The binder covers a stretch of exposed β-sheet on an alanyl-tRNA synthetase domain protein from Anaplasma phagocytophilum. A strand at the rim offers backbone hydrogen bonds, a patch of valine, isoleucine and threonine side chains lies beside it, and a helix borders the site.

The target's sequence is MIFCNFCNDSELVKSKEVAISTTDGKRTTFIVGVGESAIKRIKATDIVKALQQIQGKGGGNASIARASLPSEYSAKAAEIIRQTVIDAIQNSGA

The starting design, a 66-residue minibinder, is QRRYIRFFEREYVFKGGGEEAAIEEVYRFLKRFKVELPEEIYKELLEIFKENPNLERIKALVFIVN

Predicted complex (target, then binder):
Amino acid sequence: MIFCNFCNDSELVKSKEVAISTTDGKRTTFIVGVGESAIKRIKATDIVKALQQIQGKGGGNASIARASLPSEYSAKAAEIIRQTVIDAIQNSGA
Amino acid sequence: QRRYIRFFEREYVFKGGGEEAAIEEVYRFLKRFKVELPEEIYKELLEIFKENPNLERIKALVFIVN
């Protein structure tokens, strides 16, 4: 059987959000993808909007979005993405 | 109800001419989590590399909700 994103209903539900970044030392571009089951809780555009607080510029749709920002903020951007995902998942669990 | 979020990341460093290999490594990493990126993202990555020939790093971040 395929590597499991389907935990049995006994314990866990998995959903996946992916961010890919590329950097040239001055600009970093994030491409954010949100899986079909995760879109109920978080949209890729929500993540890109969260990056605006650190000069992120971009857009997209609920499944795929892109943002460009100064490379000095790359680590901060990863933290913001993580926190945005955490917040969205925890809030949707209510 | 409490949910666990697992975070995984990999970074690949490359210099000129290695961008396709770097993208392939990212795809291989994501396949471990049964994540298949749409072809649109592959094309977009190639366009980014074409527009920015000085790119030296690609990083993949995966979030899994348990």
């Amino acid at each position: 059987m395929i590597f499991c994103n389907f935990c049995n209903d006994s314990e866990l539900v998995k959903s996946k959000e992916v961010a890919i970044s590329t950097t040239d030392g001055k600009r970093t571009t994030f491409i954010v993808g949100v899986g079909e089951s995760a879109i109920k809780r978080i949209k890729a555009t929500d993540i890109v909007k969260a990056l605006q607080q650190i000069q992120g510029k971009g857009g997209g749709n609920a499944s795929i979005a892109r943002a460009s920002l100064p490379s000095e903020y790359s680590a901060k951007a990863a933290e913001i993405i993580r926190q945005t995902v955490i917040d969205a998942i925890q809030n949707s669990g209510a | 109800q409490r949910r666990y979020i697992r975070f995984f990341e990999r970074e690949y460093v490359f210099k000129g001419g290695g961008e396709e290999a770097a993208i392939e490594e990212v795809y291989r990493f994501l396949k471990r989590f049964k994540v298949e990126l749409p072809e649109e993202i592959y094309k977009e990555l190639l366009e980014i590399f074409k527009e920015n020939p000085n790119l030296e790093r690609i990083k993949a971040l995966v979030f899994i909700v348990n």

The binder's second strand pairs with the target from Ser15 to Thr23. Its helices lie over the target's Val18, Ile20 and Ile31, and its first strand meets Arg82, Ile86 and Ile89 on the target's helix. All structures and outcomes here come from a prediction model, with nothing measured in an assay. Each step swaps binder residues in the baseline, meaning the best design so far.

The first step changes Leu30 to Ile and Lys59 to Arg, and computed binding stays about level. In the first helix, Ile30 keeps the contact with the target's Val18 and adds Ile20. Strand position 59 bonds to the target's Ser21 through its backbone, which arginine does just as lysine did. The starting design remains the baseline.

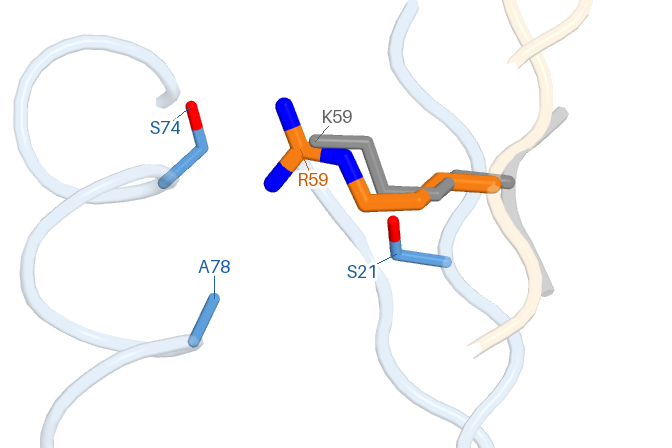
Lys59 to Arg near the target's Ser21, Ser74 and Ala78, with the old side chain gray, the new one orange and target residues blue. Dashes in these pictures mark polar contacts in a single prediction; only those that persist from model to model count as bonds in the text.

With Ile58 to Ala, the design is predicted to bind more weakly. This second-strand isoleucine rests against the target's Ile20 and Thr22, and without it the model cannot place the binder reliably. A methyl group is probably too small to fill that space.

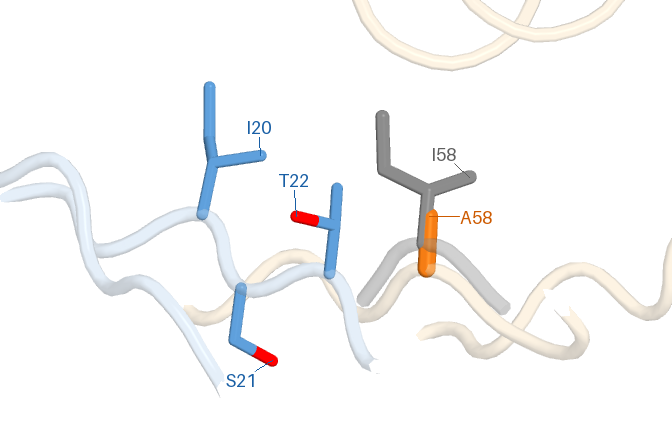
Ile58 to Ala beside the target's Ile20, Ser21 and Thr22.

Ile58 to Phe also comes out behind in the prediction, again with an uncertain placement. Since both a smaller and a larger hydrophobic residue lose ground, the spot by the target's Ile20 and Thr22 seems to select for size and shape. Ile58 stays.

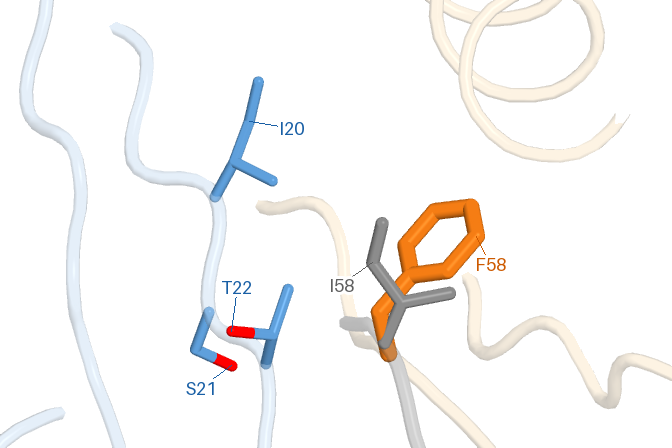
Ile58 to Phe with the target's Ile20, Ser21 and Thr22.

Pairing Val35 to Asn with Glu44 to Asp leaves predicted binding essentially unchanged. In the loop, Asn35 only grazes the target's Lys16, where valine made firm contact. In the second helix, the shorter Asp44 still meets the target's Ile31 but loses the salt bridge to Arg66. The binder shifts and picks up the target's Cys4, Phe6 and Gly35, which may compensate. Neither swap is kept.

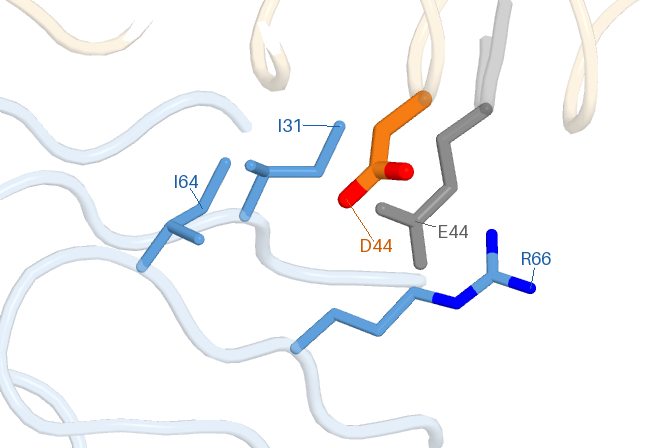
Glu44 to Asp among the target's Ile31, Ile64 and Arg66.

Next come Phe7 to Val and Arg32 to Lys, which the prediction puts on a par with the baseline. Valine on the first strand still reaches the target's Arg82, so a ring appears unnecessary there. Position 32, in the first helix, has no lasting target contact with either side chain.

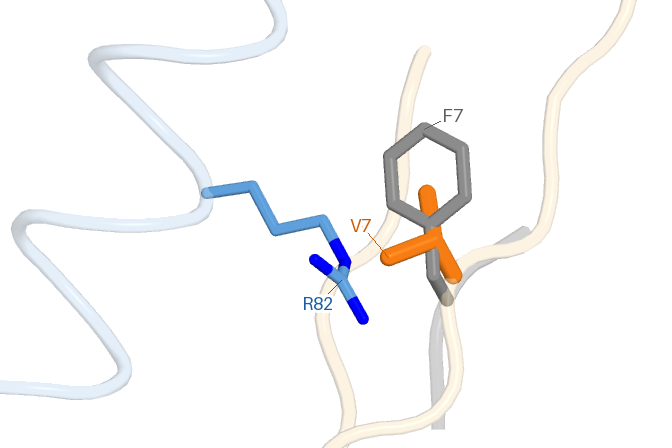
Phe7 to Val next to the target's Arg82.

Arg3 to Trp together with Leu55 to Tyr makes little difference to computed binding. Near the binder's N terminus, Trp3 trades the target's Ile89 for Lys14 and Arg41. Tyr55, in the loop before the second strand, covers the target's Thr22, Thr23 and Asp24 as leucine did, so its ring finds no new partner.

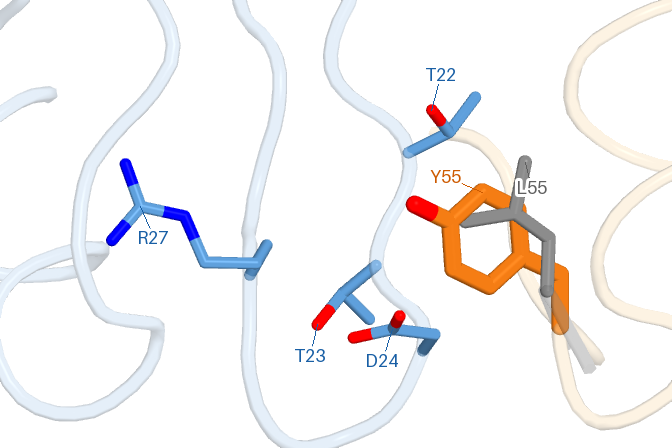
Leu55 to Tyr by the target's Thr22, Thr23, Asp24 and Arg27.

A design carrying Ala60 to Gly and Leu61 to Asn is expected to be a much weaker binder. Both sit midway along the pairing strand, where Ala60 brushes the target's Ala19 and Ile20, and Leu61 both touches Ala19 and bonds to its backbone. The variant has no dependable placement. Glycine and asparagine are poor strand formers and may loosen the pairing, though their effects cannot be separated.

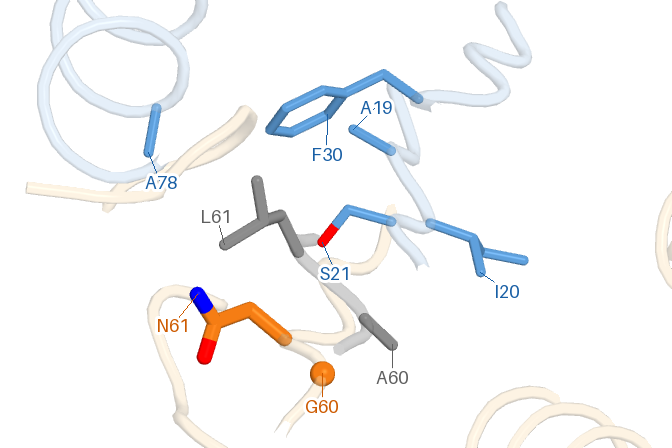
Ala60 to Gly and Leu61 to Asn, laid onto the earlier design's pose, near the target's Ala19, Ile20 and Ser21.

When Arg32 to Phe is combined with Ile48 to Leu, computed binding holds roughly steady. Phe32 makes only a glancing contact with the target's Cys4. In the second helix, Leu48 retains the target's Thr29 and Ile31 and adds Thr22, while the binder's Leu37 slips off Ile20. The pair is not adopted.

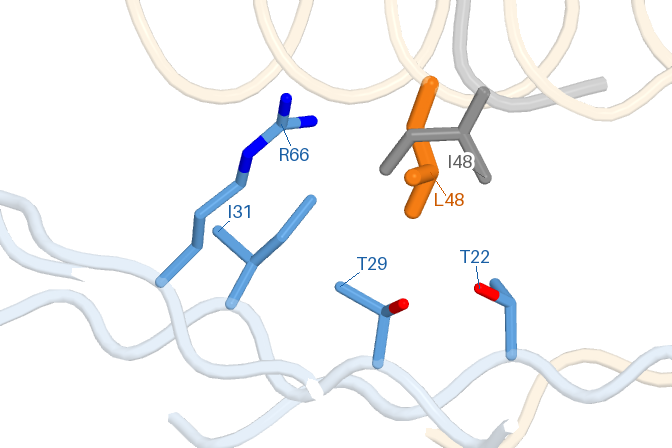
Ile48 to Leu facing the target's Thr22, Thr29, Ile31 and Arg66.

The step with Phe7 to Glu and Leu30 to Tyr ends about even in the prediction. Glu7 forms a salt bridge with the target's Arg82. Tyr30 keeps Val18, adds Ile20 and hydrogen-bonds to the backbone of Ala19. Those gains may be offset elsewhere, as the binder's Ile5 leaves the target's Ile89 and its Leu37 moves from Ile20 to Val18.

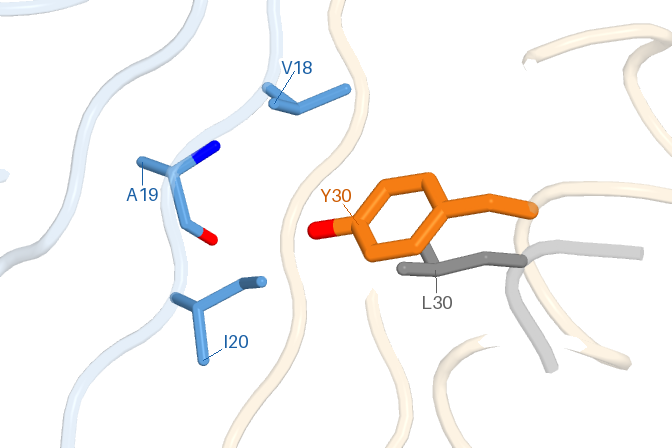
Leu30 to Tyr alongside the target's Val18, Ala19 and Ile20.

Lys34 to Arg has no clear effect on predicted binding. The loop lysine skims the target's Asn5 and Lys16, and arginine, with the same charge, skims only Lys16.

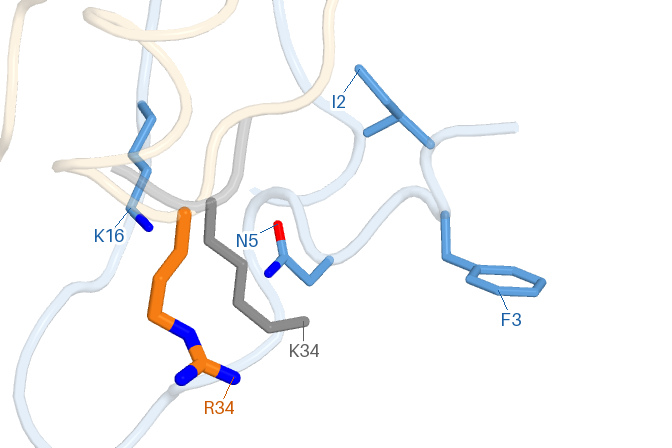
Lys34 to Arg near the target's Ile2, Phe3, Asn5 and Lys16.

Computed binding goes down with Asn54 to Leu and Val62 to Ala, and the binder's position becomes uncertain. The old contacts explain little, since Asn54 in the loop hardly reaches the target's Asp24 and Val62 hardly reaches Glu17. Losing a strand-favoring valine or a turn-friendly asparagine could unsettle the binder's own fold.

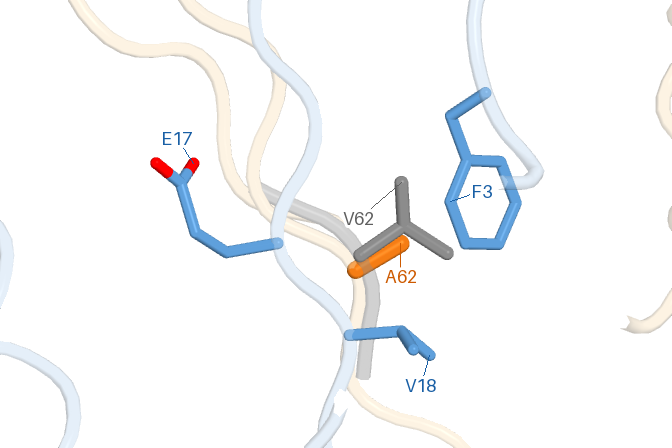
Val62 to Ala with the target's Phe3, Glu17 and Val18.

Phe33 to Tyr plus Leu37 to Pro is expected to bind about as well as the baseline. At the end of the first helix, Tyr33 preserves the backbone hydrogen bond to the target's Lys16. Pro37 gives up the loop's contact with the target's Ile20, which suggests that contact is dispensable.

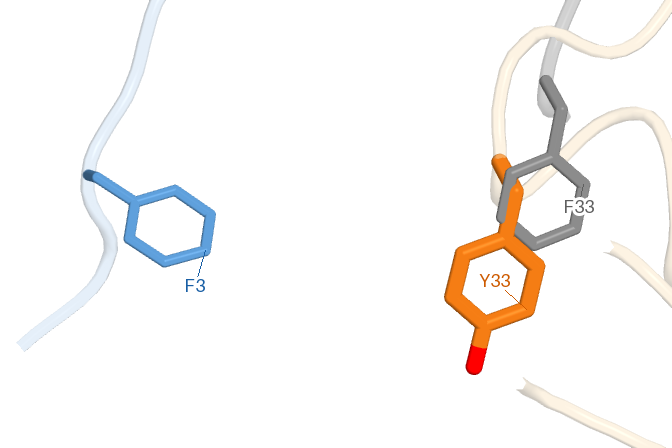
Phe33 to Tyr beside the target's Phe3.

Ile48 to Leu, this time alone, is predicted to bind more tightly. Leucine keeps the target's Thr29 and Ile31 and now also lies against Arg66. It suits a helix better than isoleucine does, and may fit this patch better. Elsewhere the binder's Glu36 engages the target's Gly35 and Glu36, while contacts with Lys16 fall away. The earlier tie suggests that Phe32 masked the benefit. The Leu48 design becomes the baseline.

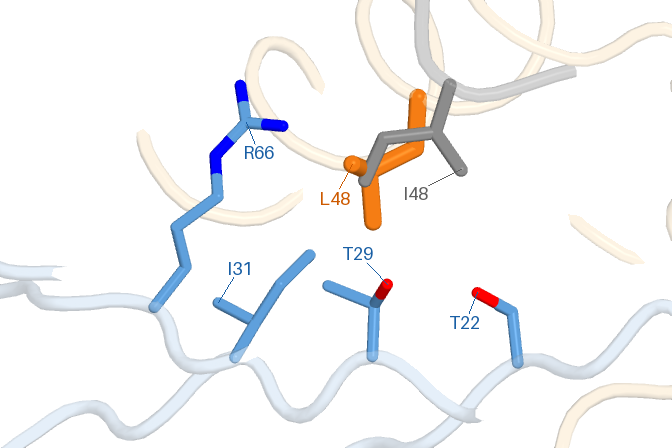
Ile48 to Leu against the target's Thr22, Thr29, Ile31 and Arg66.

Adding Phe33 to Ala and Leu37 to Phe puts the design behind in the prediction. Ala33 still touches the target's Phe6 and regains the bond to Lys16. Phe37 leaves the target's Ile64 for Gly33, Val34 and Gly35, and the binder's Leu30 loses Ile20. A ring may be awkward against this mostly backbone surface, but removing the ring at 33 could equally be responsible. Both swaps are dropped.

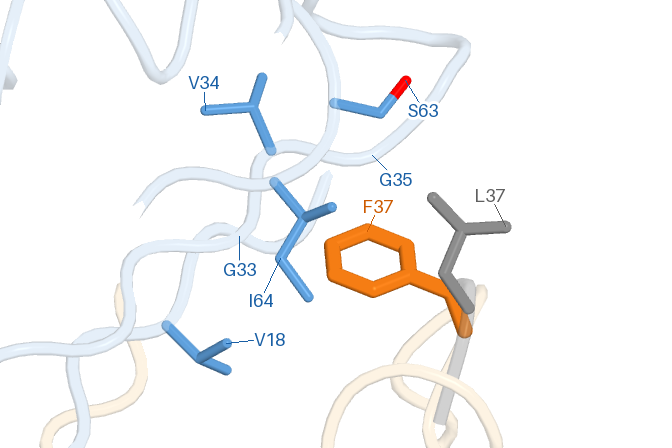
Leu37 to Phe near the target's Gly33, Val34, Gly35 and Ile64.

With Leu37 to Asn and Leu61 to Thr, computed binding goes up sharply. Asn37 leaves the target's Ile64 and just brushes Val34 and Ser63, while Thr61 keeps the backbone bond to Ala19. Around the loop, the binder's Phe33 pairs with the backbone of the target's Ser15, Lys34 meets Lys14, and Glu36 bonds to Ser37, although Val65 loses its own bond to Ser15. Threonine favors strands and asparagine may let the loop resettle, but neither is tested alone. Both join the baseline.

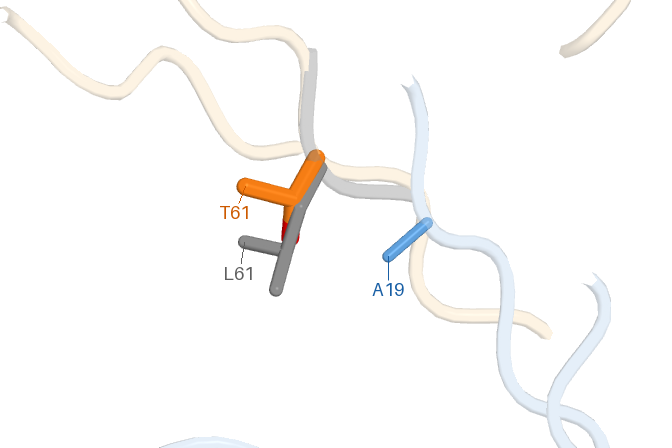
Leu61 to Thr opposite the target's Ala19.

After Glu36 to Gly and Arg57 to His, the design is predicted to bind far more weakly. Glycine removes the loop's hydrogen bonds to the target's Glu36 and Ser37, and the neighboring contacts with Ser15 and Lys14 go too. On the second strand, His57 still touches the target's Thr23 but exchanges backbone pairing with it for a bond to Thr22. Either disruption could account for the loss, and the baseline stands.

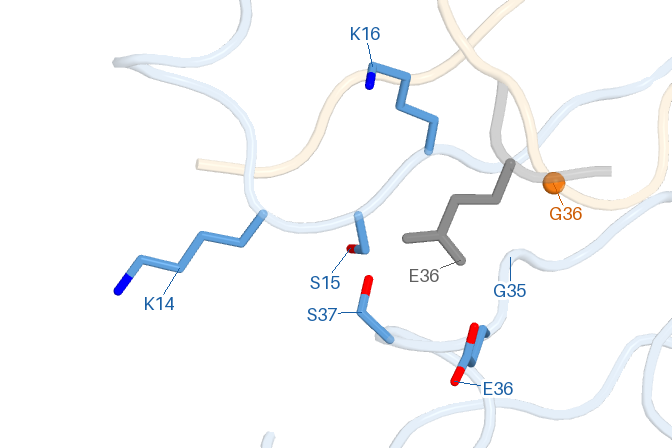
Glu36 to Gly near the target's Gly35, Glu36 and Ser37.

The best design overall carries Leu37 to Asn, Ile48 to Leu and Leu61 to Thr. It has a confidently modelled interface and is expected to be a much stronger binder than the start.

Its sequence is QRRYIRFFEREYVFKGGGEEAAIEEVYRFLKRFKVENPEEIYKELLELFKENPNLERIKATVFIVN

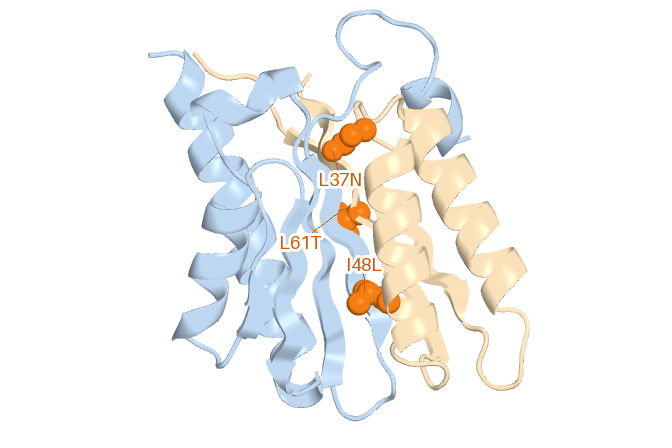
The whole final complex, with the target pale blue, the binder pale orange and the side chains that differ from the start as orange spheres.

For this target, the predictions favor a binder strand, here residues 56 to 63, that pairs with the backbone from the target's Thr23 to Ser15. That strand does best with isoleucine at 58 and with strand formers such as Thr61 and Val62. Beside it, the binder's Leu30, Ile41, Leu45 and Leu48 supply aliphatic cover for the target's Val18, Ile20, Thr29 and Ile31, with leucine preferred to isoleucine at 48. The binder's Ile5, Phe7, Phe63 and Val65 meet the target's helix, though position 7 tolerates other side chains.

Polar residues line the margins. The binder's Glu44 and Glu51 pair with the target's Arg66, its Glu36 bonds to Ser37, and position 37 needs no hydrophobic bulk. The predictions argue against alanine or phenylalanine at 58. On the less certain evidence of paired swaps, they also argue against poor strand formers at 60 to 62, a ring at 37 combined with alanine at 33, and giving up Glu36 and Arg57 together.